Interviewer: The target is a PH domain-containing protein from Streptomyces: MAVDRRNSVVVDINGVAFEDHGVSVDFSWEEIRSVHYKASGNGKALMVAVIHLDGGFFECAVEAKPRERLHQWFAHLAQVLGHYRPMG

The starting nanobody, numbered sequentially rather than by an antibody scheme, is: EVQLVESGGGVVQPGGSLRLSCAASGFTSGTYRDSWVRQAPGKGPEWVSSIVESWDYPYYADSVKGRFTISRDNSKNTLYLQMNSLRPEDTALYYCAREPIGSFLQFAKSSQGTLVTVSS

Designer: Every structure and binding outcome here is a computed prediction, and none comes from an experiment.

Interviewer: The first trial changes the binder's R to K at position 33, I to T at 101, L to R at 105 and Q to N at 106. Does that weaken the interaction?

Designer: No, the predicted interaction tightens. Binder R33 lies against target F57, whereas K33 hydrogen-bonds to the backbone of target G55. T101 keeps the isoleucine's contact with target F57 and hydrogen-bonds to target E59, whose carboxylate plausibly prefers a hydroxyl to a hydrocarbon neighbour. Binder positions 105 and 106 make no lasting contact before or after. No mutation can be credited alone, and all four carry forward as the reference.

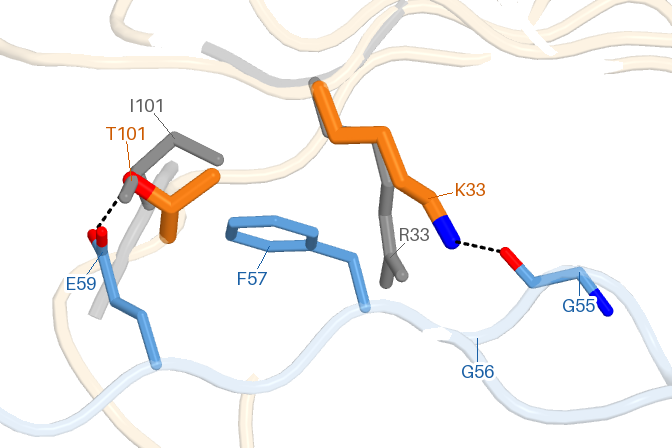
R to K at 33 and I to T at 101, old side chains gray and new orange, with target G55, F57 and E59 in blue. Dashes in these pictures mark polar contacts in a single prediction; the text goes by what most predictions agree on, which may be fewer bonds.

Interviewer: Next come T to Y at position 31, W to Y at 55, Y to S at 57 and Y to T at 59. True or false: variant and reference bind about equally?

Designer: False; predicted binding is far worse, with no reliable pose. In the reference, binder W55 rests against target H36, Y37, K38, M47, V48, A49 and F57 and hydrogen-bonds to E59. Binder Y57 and Y59 both touch target I51. Shrinking all three aromatics probably leaves these strands poorly covered.

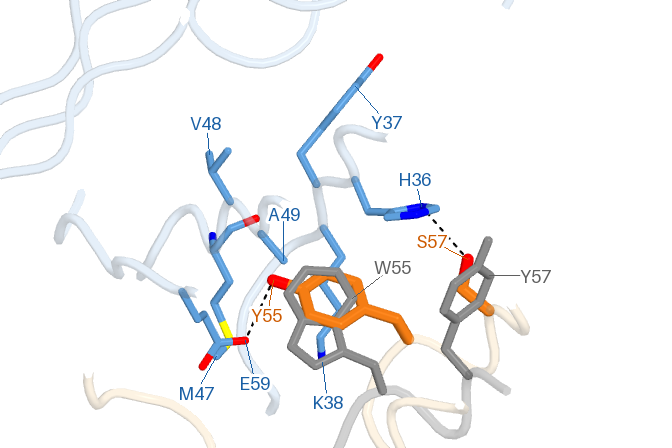
W to Y at 55 and Y to S at 57, with target H36, K38, M47 and E59.

Interviewer: Does the binder attach better with W to F at position 55, T to H at 101 and G to Y at 102?

Designer: No, it is predicted to attach far less well, and its placement is uncertain. Phenylalanine lacks the ring NH that tryptophan offers target E59. Binder G102 only grazes target D20, and a tyrosine there may crowd or stiffen the loop.

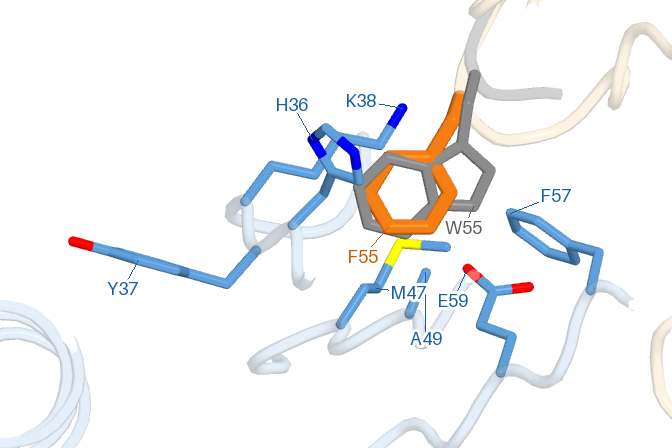
W to F at 55, with target H36, M47, F57 and E59.

Interviewer: Do K to N at position 33, V to W at 52 and Y to M at 57 weaken the interaction?

Designer: Yes, greatly in the prediction, which finds no dependable pose. Binder V52 sits against target F57, where tryptophan may be too bulky, and asparagine may not reach the target G55 backbone as lysine does.

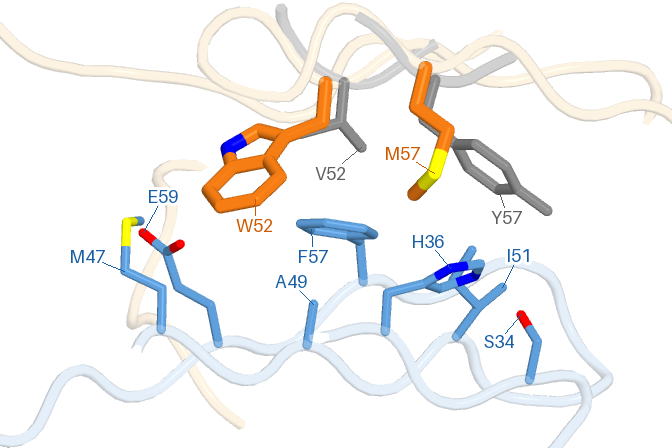
V to W at 52 and Y to M at 57, with target H36, I51 and F57.

Interviewer: Take Y to V at position 59, T to V at 101 and F to G at 104. Is it true that binding stays about equal?

Designer: No, computed binding is far worse, without a clear pose. Glycine removes the side chain that meets target F18, D20, V23, V25 and F58. Neither valine side chain can replace the hydrogen bonds to target G55 and E59.

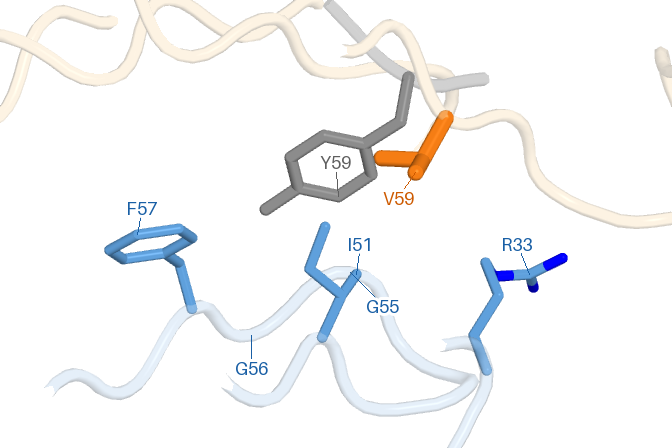
Y to V at 59, with target R33, I51 and G55.

Interviewer: Is attachment better after K to H at position 33, V to M at 52 and W to I at 55?

Designer: No, it is expected to be far poorer, and no convincing complex emerges. Isoleucine stays hydrophobic but offers neither tryptophan's broad face nor its bond to target E59. The other mutations may disturb contacts with target G55 and F57.

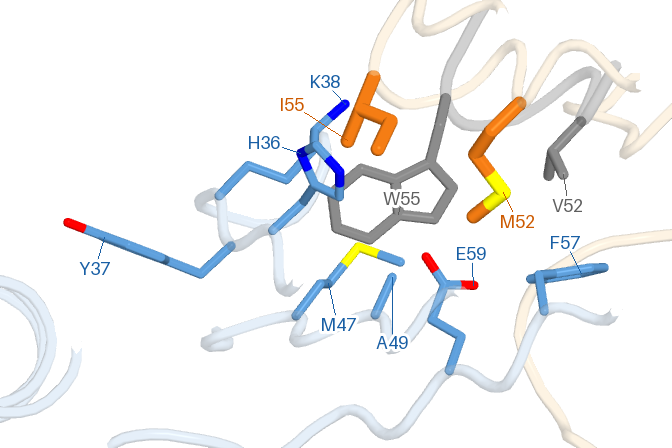
W to I at 55 and V to M at 52, with target H36, F57 and E59.

Interviewer: Do S to L at position 54, W to E at 55, Y to W at 59 and T to Y at 101 weaken binding?

Designer: Yes, predicted binding drops sharply, leaving the pose unresolved. Glutamate would bring negative charge to a partly hydrophobic patch beside target E59. Binder S54 bonds to target K38 through its backbone, so the leucine's effect is harder to infer.

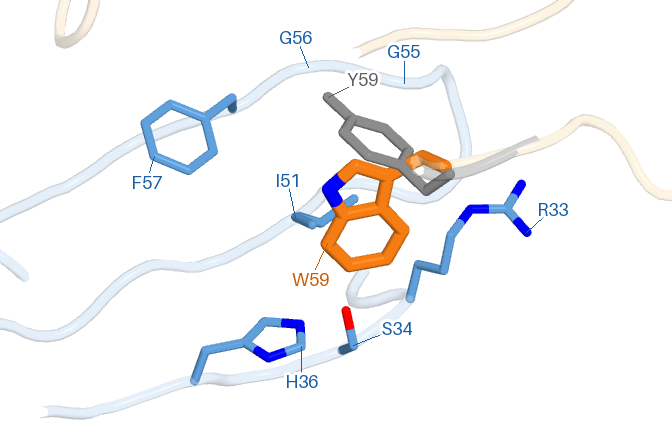
Y to W at 59, overlaid on the reference pose, with target R33, I51 and G55.

Interviewer: With T to N at position 31, S to T at 50, W to A at 55 and Y to Q at 59, binding matches the reference. True or false?

Designer: False; modelled binding is far worse, with no trustworthy placement. Binder T31 and S50 only brush the target, so the likelier cost is losing the rings that cover target M47, A49 and I51.

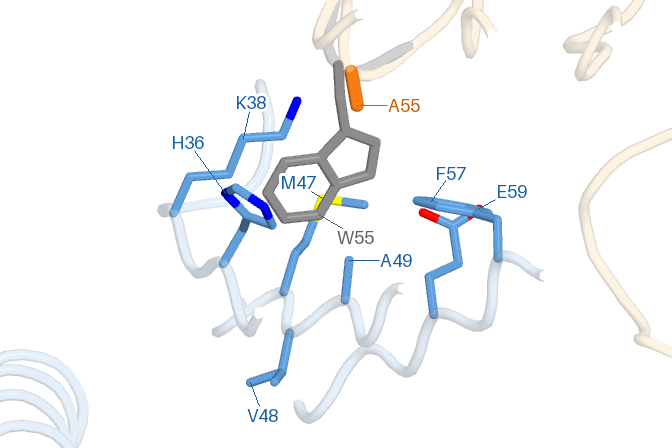
W to A at 55, overlaid on the reference pose, with target M47, A49 and F57.

Interviewer: Does it attach better with S to G at position 50, W to R at 55 and F to L at 104?

Designer: No, predicted attachment is far weaker and the pose uncertain. Arginine would replace an aromatic face with positive charge near target K38. Leucine remains hydrophobic for the patch around target V23, but this trial cannot separate its effect.

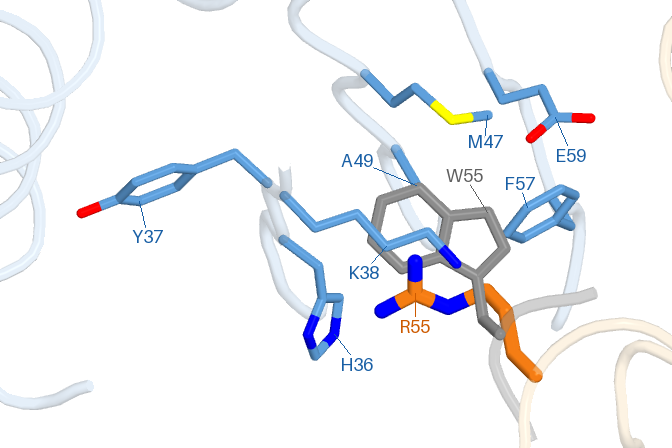
W to R at 55, overlaid on the reference pose, with target K38, M47 and E59.

Interviewer: Do V to A at position 52, S to Q at 54 and T to N at 101 weaken the interaction?

Designer: Yes, it is predicted to weaken greatly, with no settled pose even though binder W55 remains. Binder V52 and T101 both lean on target F57, and their replacements may give that ring too little nonpolar surface.

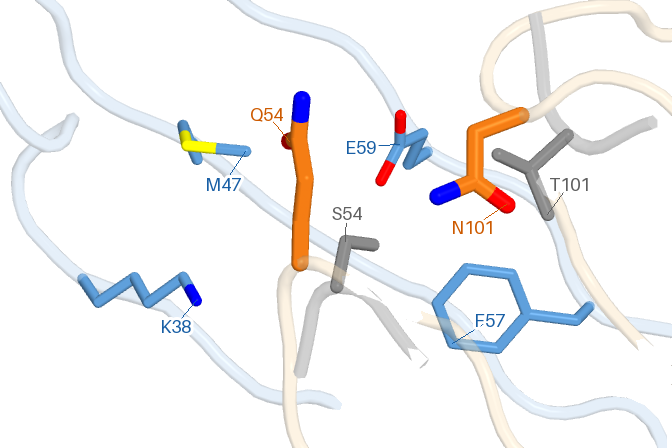
S to Q at 54 and T to N at 101, with target K38, F57 and E59.

Interviewer: Consider V to L at position 52, S to R at 54, W to E at 55 and Y to F at 57. About equal binding, true or false?

Designer: False; computed binding is far worse, and the binder cannot be placed reliably. Leucine and phenylalanine are conservative replacements, but binder R54 near target K38 and binder E55 near target E59 could each pair like charges, besides costing the tryptophan's contacts.

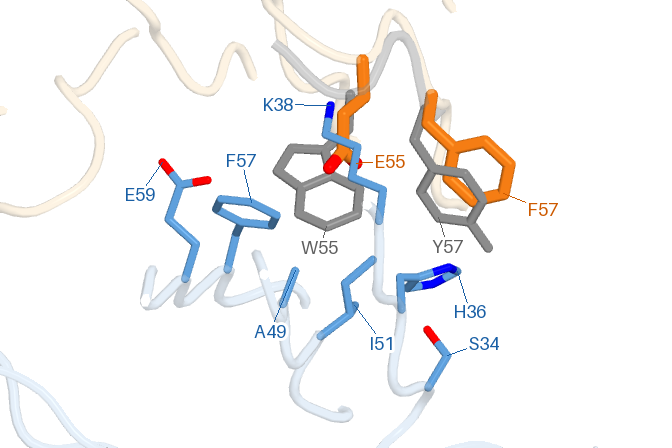
W to E at 55 and Y to F at 57, overlaid on the reference pose, with target H36, I51 and E59.

Interviewer: Does the binder attach better after Y to I at position 57, P to I at 58 and F to L at 104?

Designer: Yes, it is predicted to attach far better. I57 keeps the contacts with target H36 and I51, and L104 keeps those with target F18, D20, V23, V25 and F58, so neither site requires a ring. I58 has no persistent target contact, though removing proline might relax the backbone.

Elsewhere, binder K33 now touches target F57 and binder R105 reaches target V23, while binder T101 loses its hydrogen bond to target E59. These modest shifts do not fully explain so large a gain. All three mutations enter the reference together.

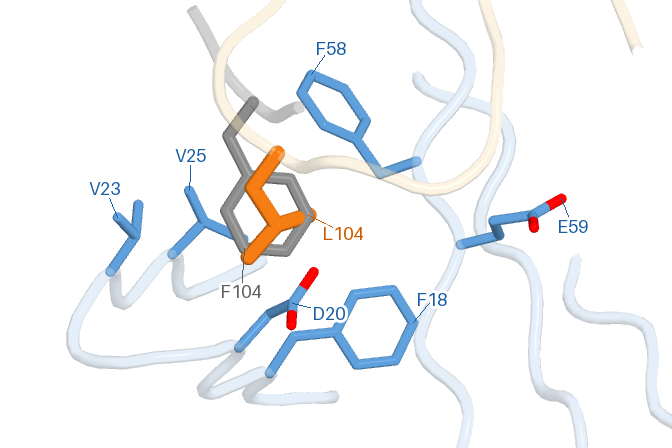
F to L at 104, with target F18, V23, V25 and F58.

Interviewer: Do S to G at position 50, V to A at 52, S to F at 54 and L to F at 104 weaken this new reference?

Designer: Yes, predicted binding is far weaker, despite added contacts. F54 lies against target K38, S40 and M47, F104 spreads further and forms a backbone bond with target E59, and binder K33 gains a salt bridge to that glutamate. However, binder K33 loses target G55, binder W47 loses target R33, and binder Y59 loses target I51. Those contacts may matter more than the new ones.

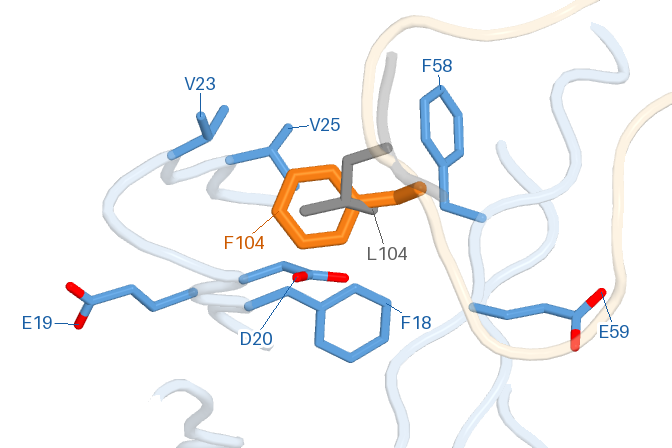
L to F at 104, with target F18, E19, F58 and E59.

Interviewer: Now K to L at position 33, S to R at 50, V to W at 52 and I to H at 57. True or false: binding is about the same?

Designer: False; it is expected to be far worse, with no credible pose. Leucine cannot make lysine's hydrogen bond to target G55, and arginine and tryptophan may overfill the space by target G55 and F57.

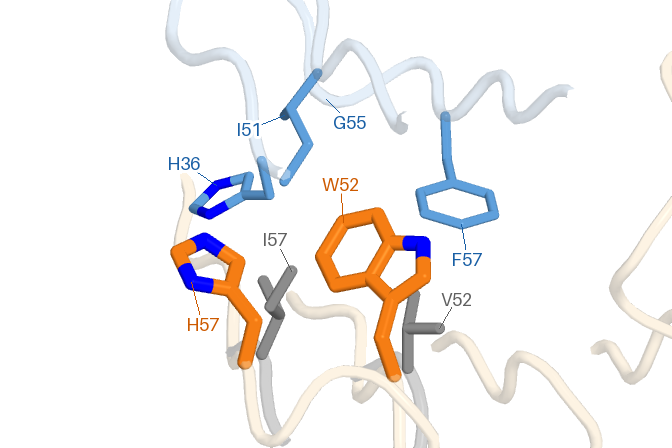
I to H at 57 and V to W at 52, with target H36, I51 and F57.

Interviewer: Is attachment better with I to L at position 57, T to W at 101 and R to V at 105?

Designer: No, modelled attachment is far poorer. L57 trades target I51 for F57, and V105 loses the arginine's contact with target V23. W101 touches target F57 and E59, but its bulk may displace the loop: binder G102 loses a backbone bond to target E59, and binder L104 leaves target F18 and D20.

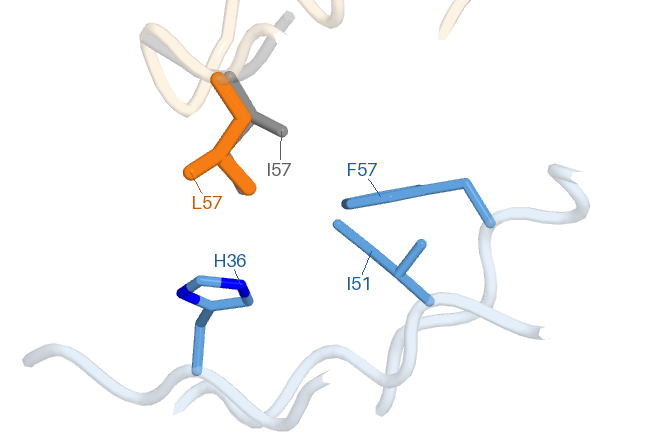
I to L at 57, with target H36, I51 and F57.

Interviewer: Do W to F at position 55, I to Y at 57 and Y to M at 59 weaken the interaction?

Designer: Yes, severely in the prediction, and the pose is undetermined. Tyrosine at 57 fits in earlier references, so suspicion falls more on the other mutations, which remove hydrogen-bond donors for target E59 and G55.

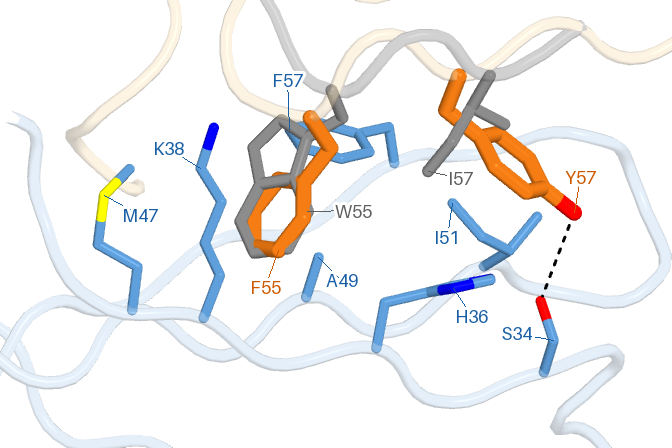
W to F at 55 and I to Y at 57, with target H36, M47 and I51.

Interviewer: With Y to D at position 32, I to F at 57 and L to F at 104, is it true that binding is about equal?

Designer: No, predicted binding is worse. Binder Y32 has no stable contact, but D32 approaches target E59 and probably repels it. Binder F57 retains target H36 and I51 and adds the target's own F57, while binder F104 holds only target D20. Hydrogen bonds from binder K33 to target G55 and binder Y60 to target R33 disappear, and binder T101 leaves target F57.

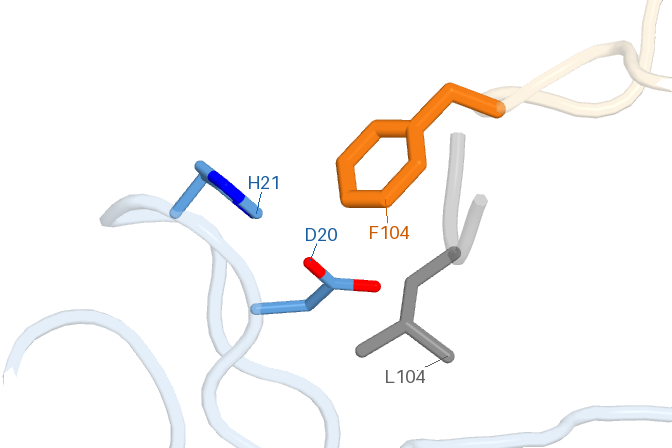
L to F at 104, the reference overlaid on the new pose, with target D20 and H21.

Interviewer: Does it attach better after K to Q at position 33, S to R at 50, Y to R at 59 and R to Y at 105?

Designer: No, it is predicted to attach far less well. Binder positions 33 and 59 lose their bonds to target G55, and Y105 misses target V23. Yet R50 now bonds to target G55, and R59 to target S34 and H36, so contacts alone leave the drop unexplained. Placing binder R59 against target R33 may add charge repulsion.

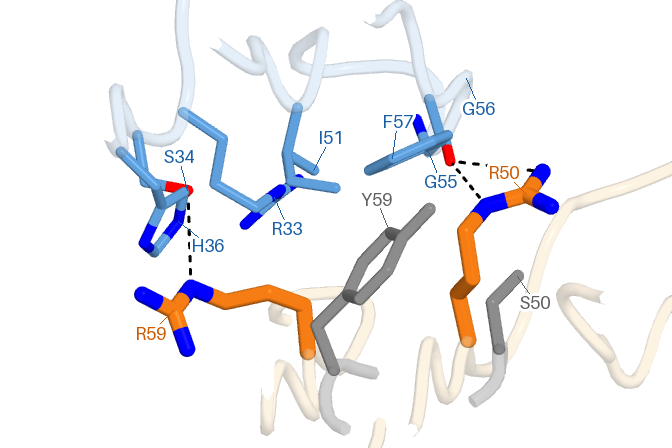
Y to R at 59 and S to R at 50, with target R33, S34, H36 and G55.

Interviewer: Which design is best overall?

Designer: The reference carrying K33, I57, I58, T101, L104, R105 and N106. It is predicted to bind far better than the start, with moderate confidence in its interface: EVQLVESGGGVVQPGGSLRLSCAASGFTSGTYKDSWVRQAPGKGPEWVSSIVESWDIIYYADSVKGRFTISRDNSKNTLYLQMNSLRPEDTALYYCAREPTGSLRNFAKSSQGTLVTVSS

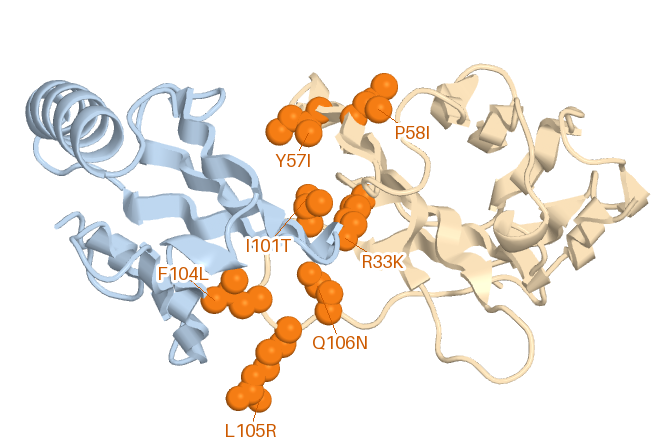
The final complex, target pale blue and binder pale orange, with side chains that differ from the start as orange spheres.

Interviewer: What does this target want from a binder?

Designer: The predictions favor hydrophobic cover for its strands, secured by hydrogen bonds. Binder W55 appears central: every variant replacing it fares far worse, although each carries other mutations. They also favor compact V52 and T101 against target F57, I57 against target H36 and I51, and L104 on the patch around target F18 and V25, with R105 beside target V23.

Among polar contacts, they favor binder K33 and Y59 bonding to the target G55 backbone, and the backbones of binder S54 and G102 bonding to target K38 and E59. Target R33 is held by binder W47's ring, Y60's backbone and D62's salt bridge.

Since the mutations come in groups, the cautions are inferences: avoid bulky residues at binder positions 52 and 101, like charges beside target E59 or R33, and new contacts gained at the expense of those around target I51 and G55.